The target is a CheW-like domain-containing protein from Paenibacillus.

Target sequence: MASADHYIELGIADESYGIKLGSIHEIIRMQEITFVPNHSKPYLKGVMNLRGSIVPIVSLRCRFGMNEITPNPATRIIVVNSDGLLVGLIVDNVQQVIALDDVQAPPERLGHLDGRFIAAIGQKNGKLIGILHMEYILEAG

Starting minibinder sequence: SEEKLVRKLEIMVEFLQEVLKENGIDVDLDDESGWQLIFEIMADFEVTFEELENFTEDEAYELLRRFMEEVKEDGEDSKESFINLLKKAAQ

This is the structural model for those sequences.
């Protein structure tokens, strides 16, 4: 018996993406980030203190080659657990929990976005949802 | 487990409508607005997904009730602003 996988639906630049629910540690509001310059990985903005843990912060807009925006009340940090390491992902918004049981292989490219960042394509109510490949997003380039 | 976490989140969405009504807010939230409010509440109280998975139903309900206490403590203007946001989301 197959069960549907569940994802947190999030928005970046008016597109919808999903992160596997089981990968998520917590979702928090924007807070001060201690800037740590990293000229080889500009998407790595710095670190934040999450209740005593130092968590690196990645801008997904920057990782995807998009223009950054000024954070607003909808901006969220999704803290994911990748192989026991916490990383915070800045996203434009967080929308809902969704269940997807009919996901397909991603295209080689999705618009301007490198397809390696997408592990699968799902669909809900006619809307395409790109399931993020956390391993590739977090890899050093 | 993911199934246990999903069930807890679904229960909180169900409880949310009841807690709002208990506090004089009679608004039908659509699904997305309900989820967004749950995430807001979890962020306010710094509840991780692992912690939520292990809450009892009573603890989950109490979390929602405490959020409503905070909304009321911020004063009538804050409560009315909150109600107006909910009404816009329900449309």
């Amino acid at each position: 018996m197959a069960s549907a996988d569940h994802y947190i639906e999030l928005g970046i630049a008016d597109e919808s993406y999903g992160i596997k629910l089981g990968s998520i540690h917590e979702i928090i509001r924007m807070q001060e980030i201690t800037f740590v310059p990293n000229h080889s990985k500009p998407y790595l903005k710095g670190v934040m203190n999450l209740r005593g843990s130092i968590v690196p912060i990645v801008s997904l807009r920057c990782r995807f080659g998009m223009n950054e925006i000024t954070p607003n009340p909808a901006t969220r940090i999704i803290v994911v657990n990748s192989d026991g390491l916490l990383v915070g992902l800045i996203v434009d918004n967080v929308q809902q929990v969704i269940a997807l049981d009919d996901v397909q292989a991603p295209p080689e490219r999705l618009g301007h976005l490198d397809g390696r960042f997408i592990a699968a394509i799902g669909q809900k109510n006619g809307k395409l949802i790109g399931i993020l490949h956390m391993e590739y997003i977090l890899e050093a380039g | 487990s993911e199934e246990k976490l999903v069930r807890k989140l679904e229960i909180m969405v169900e409880f949310l409508q009841e807690v709002l009504k208990e506090n004089g807010i009679d608004v039908d939230l659509d699904d997305e607005s309900g989820w967004q409010l749950i995430f807001e509440i979890m962020a306010d109280f710094e509840v991780t997904f692992e912690e939520l998975e292990n809450f009892t139903e009573d603890e989950a309900y109490e979390l929602l009730r405490r959020f409503m206490e905070e909304v009321k403590e911020d004063g009538e203007d804050s409560k009315e602003s909150f109600i107006n946001l909910l009404k816009k989301a329900a449309q």

All structures here are modeled, and every effect on binding is a prediction rather than a measurement.

The first trial is E32R, and the takeaway is that predicted binding holds about steady against the template, the best design so far. In the binder's second helix, arginine rests against target Q95 as glutamate did, although its charge lies near target K127. This contact appears indifferent to the sign of the charge. The starting design remains the template.

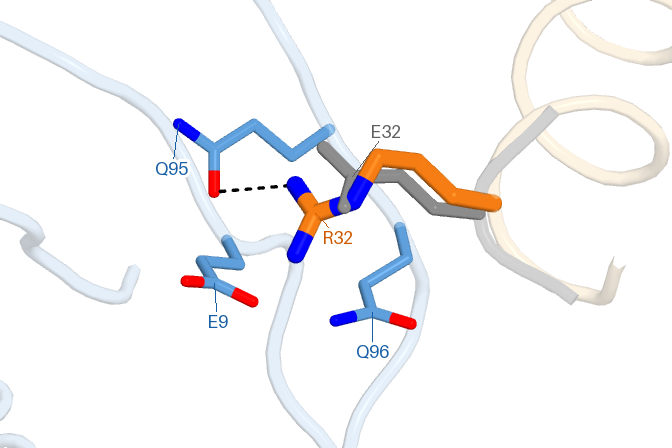
E32R near target E9, Q95 and Q96, with the old side chain gray, the new one orange and target residues blue. These views use one predicted model apiece and draw its polar contacts as dashes; a bond that most other predictions lack is treated as absent in the text.

After E2R/E40G, predicted affinity is lower. In the first helix, binder E2 hydrogen-bonds to target H6, despite the like charge of target D5 nearby; arginine instead bonds to the backbone of target L21 and I24. In the second helix, glycine removes the salt bridges from binder E40 to target R29 and R76, and is also a poor helix former. Either change could be responsible, and neither is kept.

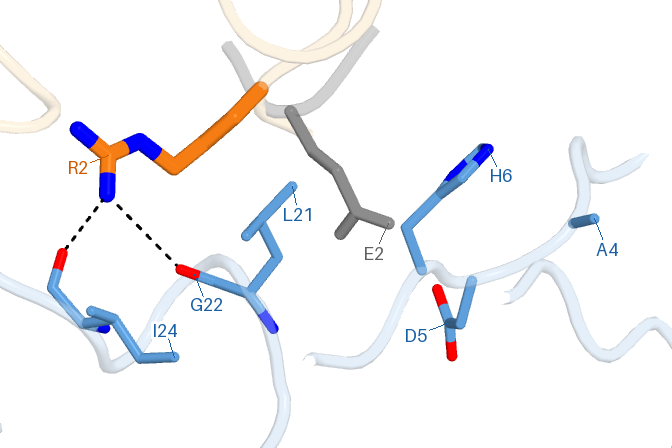
E2R with target A4, D5, H6, L21, G22 and I24.

V6T/Q36Y is worth a look because it severely impairs predicted binding. Threonine preserves valine's contact with target H6. Binder Q36, in the second helix, hydrogen-bonds to the backbone of target V94 and lies against Q95, whereas tyrosine only grazes them. The ring probably cannot replace an amide suited to an exposed strand backbone, although V6T may contribute. The template is unchanged.

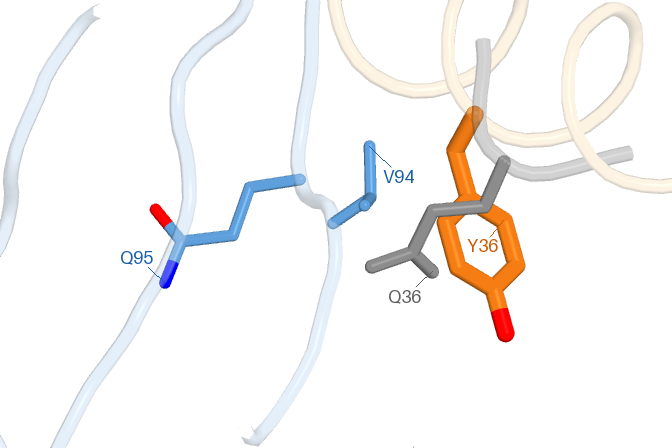
Q36Y with target V94 and Q95.

F49T, within the binding region, strongly disfavors binding in the model. Binder F49, in the third helix, nestles among target I8, L21, I24, E26 and I27. Threonine keeps the main-chain hydrogen bond to target H25 and adds bonds to the backbone of I24 and H25, but packs only against I24. The new polar contacts apparently cannot compensate for vacating a largely hydrophobic patch, so F49 stays.

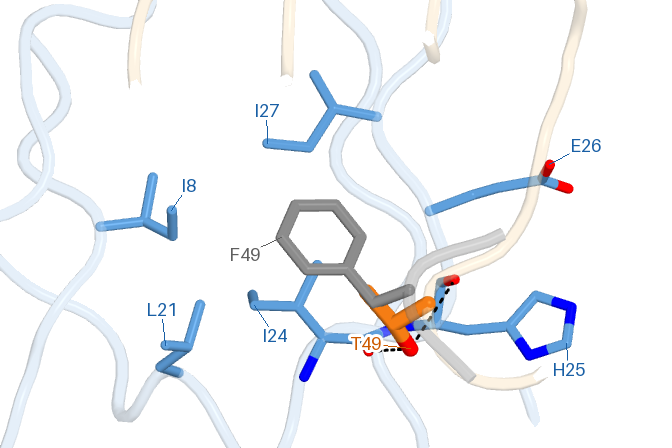
F49T with target I8, L21, I24, H25, E26 and I27.

For E3I/L5D, the takeaway is that predicted binding deteriorates sharply. Both changes lie in the first helix. Isoleucine merely brushes target S3, while aspartate abandons the contact between binder L5 and target L21. Binder E2 also loses its hydrogen bonds to target H6. Replacing a hydrophobic contact with a charge plausibly loosens this helix from the target. The pair is discarded.

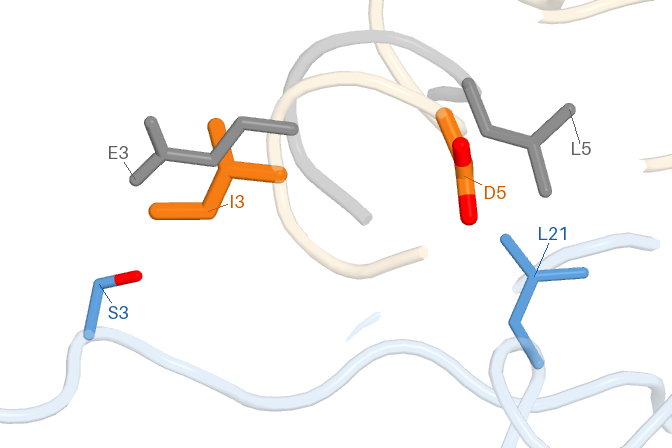
E3I/L5D with target S3 and L21.

After L5F/E46L, predicted affinity is much lower. In the template, binder L5 contacts target L21, and binder E46, in a loop, lightly touches target R51. The variant cannot be placed reliably, so its contacts are unknown. A ring may fit poorly at position 5, or leucine may disturb the loop. Neither change is carried forward.

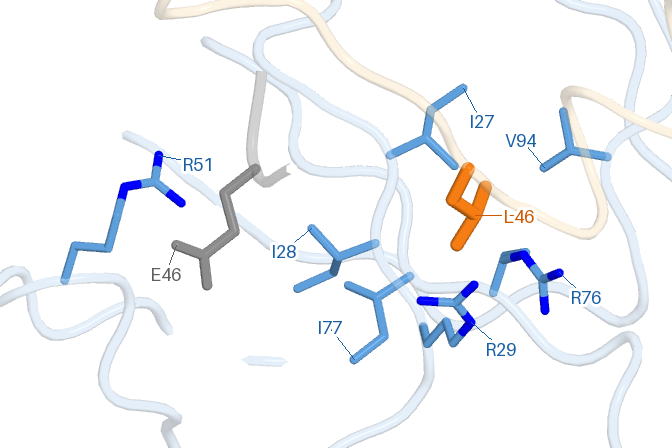
E46L, with the variant laid onto the earlier design's pose, near target I27, I28, R29, R51, R76, I77 and V94.

D44M merits a look because it hardly moves predicted binding. Binder D44, in the second helix, forms a salt bridge with target R29, and methionine makes no lasting contact. The bridge may be expendable because binder E40 also pairs with that arginine. The template retains D44.

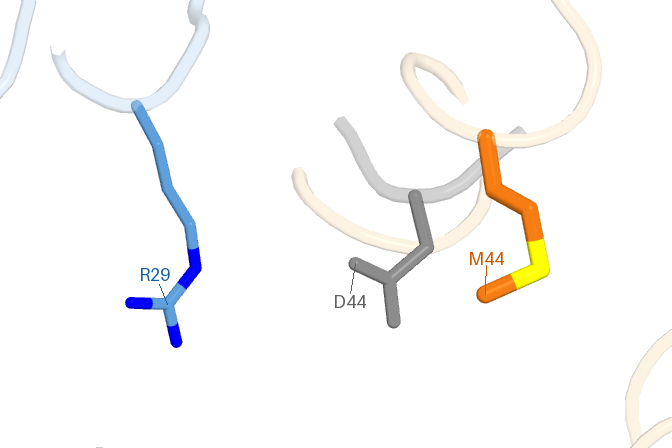
D44M with target R29.

D31E, at the edge of the binding region, favors binding in the model. Aspartate has no stable target contact, and the longer glutamate only just reaches target Q96, which explains little. Glutamate's greater helix propensity may steady the binder's second helix. This variant becomes the template.

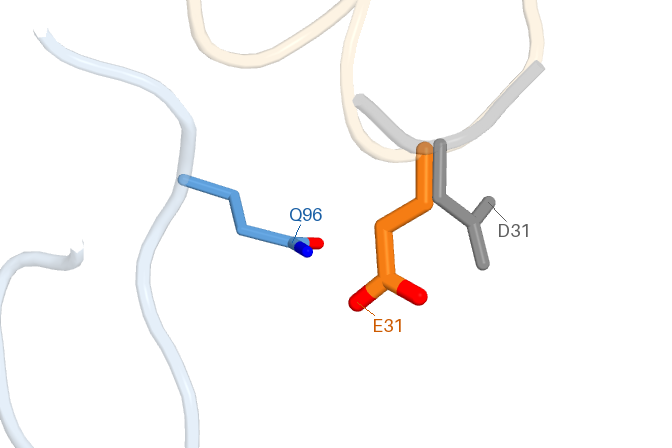
D31E with target Q96.

The takeaway for W35Y/E40D is that predicted binding improves. Tyrosine lies against target Q96 and V97 as tryptophan did, so a smaller aromatic seems sufficient. Aspartate keeps the salt bridge to target R76, but here packs against R29 in place of glutamate's polar contacts with it. The contacts do not show which change helps, and both enter the template.

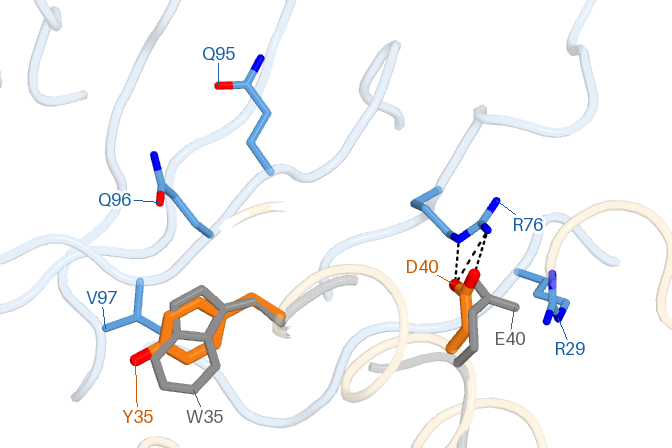
W35Y/E40D with target R29, R76, Q95, Q96 and V97.

After E46G/N84Y, predicted affinity is higher. Glycine largely gives up the binder loop's contact with target R51. In the fifth helix, where asparagine had no steady partner, tyrosine meets target P73, a favorable pairing of aromatic and proline rings. Binder D44 and S81 now pack against target R29, and the backbone of binder D40 bonds to it, while binder F39 loses contact with target Q96 and V97. The wider interface may explain the gain, though glycine could also relax the loop. Both changes join the template.

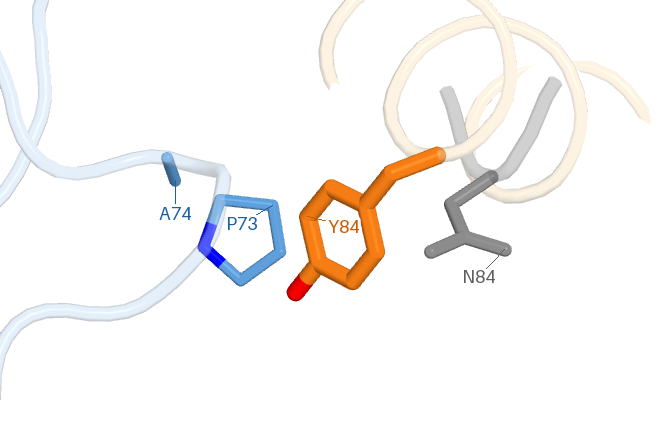
N84Y near target P73 and A74, with the old binder laid onto the new pose.

D26N is worth a look because it leaves predicted binding about where it was. Neither residue engages the target from this binder loop, so the charge there seems unimportant. The template keeps D26.

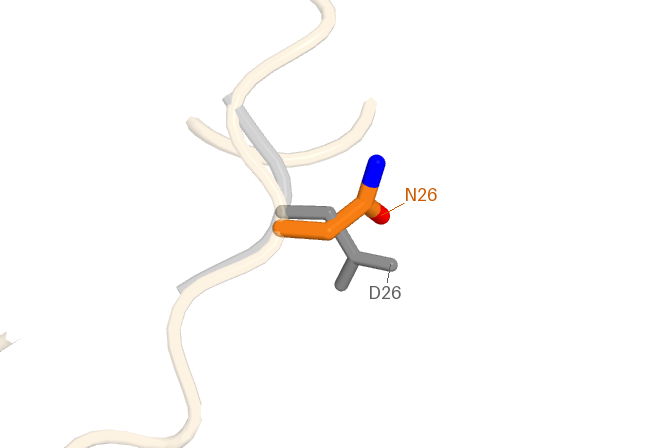
D26N, with no target residue close enough to draw.

S78T/S81I, in and beside the binding region, strongly disfavors predicted binding. Binder loop position 78 has no steady target contact either way. Binder S81, in the fifth helix, touches target R29 and hydrogen-bonds to R76 and the backbone of P73; isoleucine retains none of this. A small hydroxyl side chain seems suited to that polar site, but S78T may share the blame. The template stands.

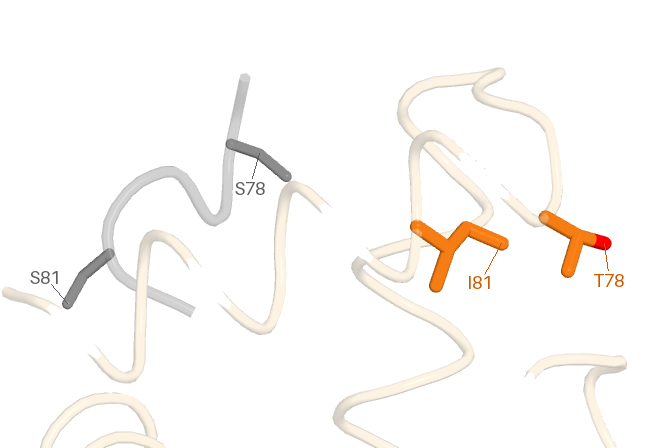
S78T/S81I, with the old binder laid onto the new pose and no target residue close enough to draw.

For E76P/S78T, the takeaway is a steep fall in predicted binding. Neither loop position holds a target contact before or after, yet binder D40 loses its backbone bond to target R29, and binder D44 and T48 lose packing against target R29 and E26, respectively. Proline may distort the loop preceding the fifth helix. Alternatively, S78T, shared with the previous trial, may account for much of both losses. The pair is not adopted.

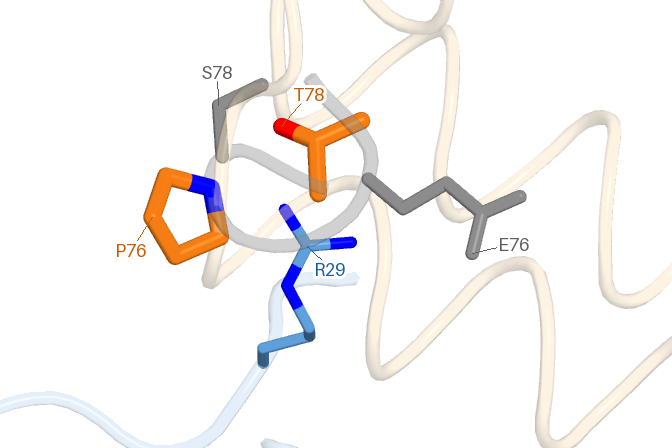
E76P/S78T near target R29, with the old binder laid onto the new pose.

After K79R, predicted affinity is lower. The change conserves charge in the same binder loop, and neither residue engages the target. The contacts of binder D40, D44 and T48 lapse as in the previous trial, for no evident reason. K79 stays.

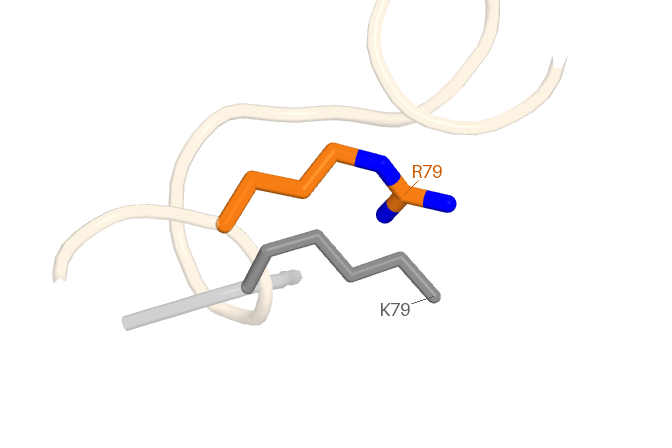
K79R, with no target residue near enough to show.

R65K/D77L deserves a look because it impairs predicted binding. Position 65, in the binder's fourth helix, and loop position 77 have no lasting target contacts in either design. The same contacts with target R29 and E26 disappear again, suggesting an indirect effect through the binder's shape. The template is unchanged.

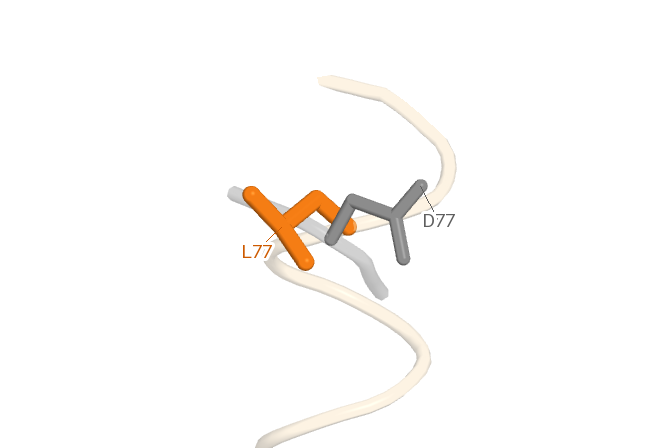
D77L, with no target residue within drawing range.

E2Y/Y35V, within the binding region, strongly disfavors binding in the model. Tyrosine at binder position 2 lies against target L21 and G22 but, like arginine earlier, forfeits the hydrogen bonds to H6. Valine at binder position 35 touches target Q96 but no longer V97, which both aromatics reached. Each loss could matter, and neither change is kept.

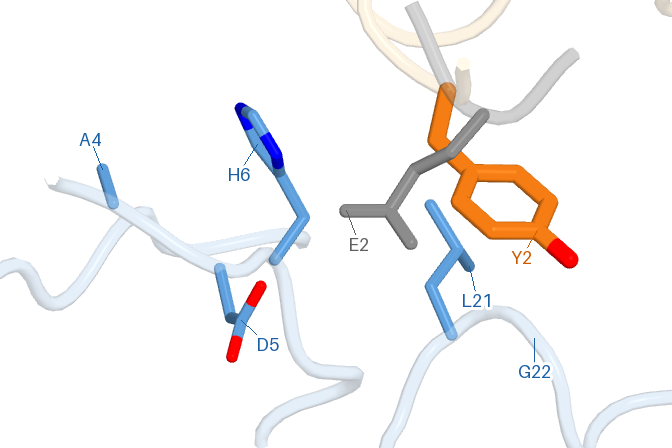
E2Y with target A4, D5, H6, L21 and G22.

The takeaway for F67Y/L86I is that predicted binding deteriorates. These positions, in the binder's fourth and fifth helices, do not engage the target before or after. Binder Q36 loses its packing on target Q95, and some contacts with target R29 lapse. Altered packing within the binder is a possible cause. The template stands.

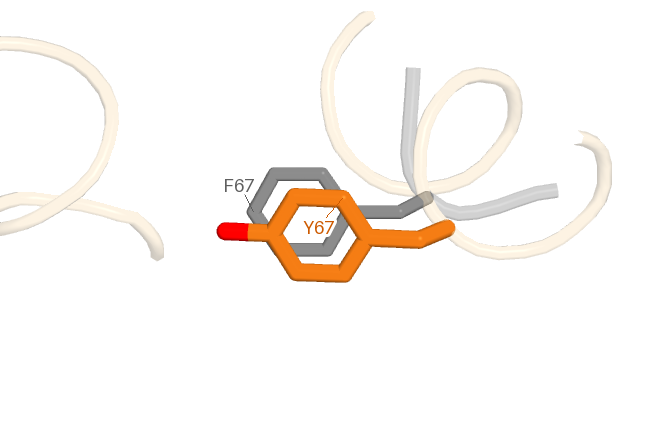
F67Y, with no target residue close enough to show.

After A43R/L85A, predicted affinity is far lower. In the template, binder A43, in the second helix, sits against target I28, and binder L85 grazes target R76. The variant has no dependable binding pose. Arginine could crowd I28 and repel target R29, while alanine could weaken the fifth helix's packing. Both changes are dropped.

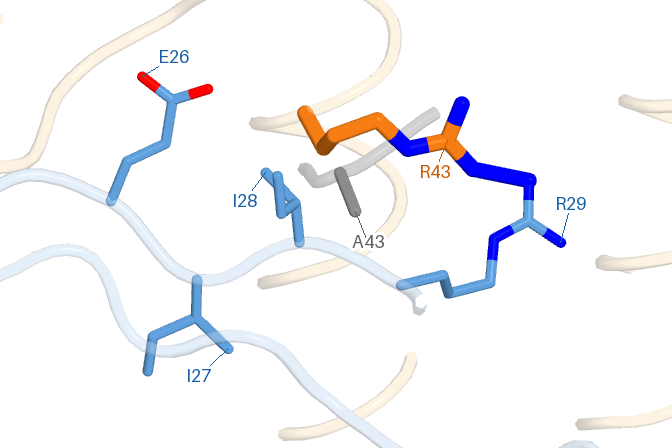
A43R with target E26, I27, I28 and R29.

The best design carries D31E/W35Y/E40D/E46G/N84Y. It is predicted to bind far better than the starting design, with a confidently modeled interface.

Final minibinder sequence: SEEKLVRKLEIMVEFLQEVLKENGIDVDLDEESGYQLIFDIMADFGVTFEELENFTEDEAYELLRRFMEEVKEDGEDSKESFIYLLKKAAQ

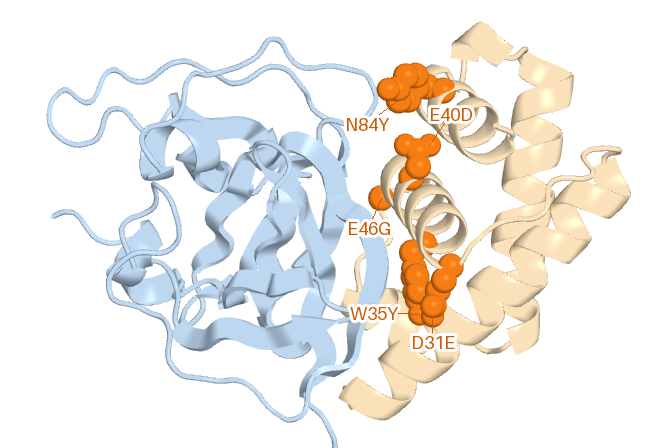
The final complex, with the target pale blue, the binder pale orange and side chains that differ from the start as orange spheres.

The predictions favor a binder that covers the target's hydrophobic patch around I8, L21, I24 and I27. Binder F49 has the clearest support as a large nonpolar anchor, with F39 and L5 covering the same surface. Along target V94 to V97, the favored arrangement is an aromatic at binder position 35 and a backbone-bonding amide at 36, with glutamate preferred over aspartate at 31.

Around target R29, R76 and P73, the best model has an acid at binder position 40, a small hydroxyl at 81 and an aromatic at 84. It also has a small residue at 43 against target I28, glycine at 46, and E2 bonding to target H6. These preferences come from paired changes and are less certain individually. Binder positions 26, 32 and 44 tolerate the changes tried.

The predictions argue against replacing hydrophobic anchors with small polar residues, or putting bulky side chains at close polar contacts. They also discourage casual changes to binder loop 76 to 79 and its flanking helices, where even conservative substitutions without target contacts can lower predicted affinity.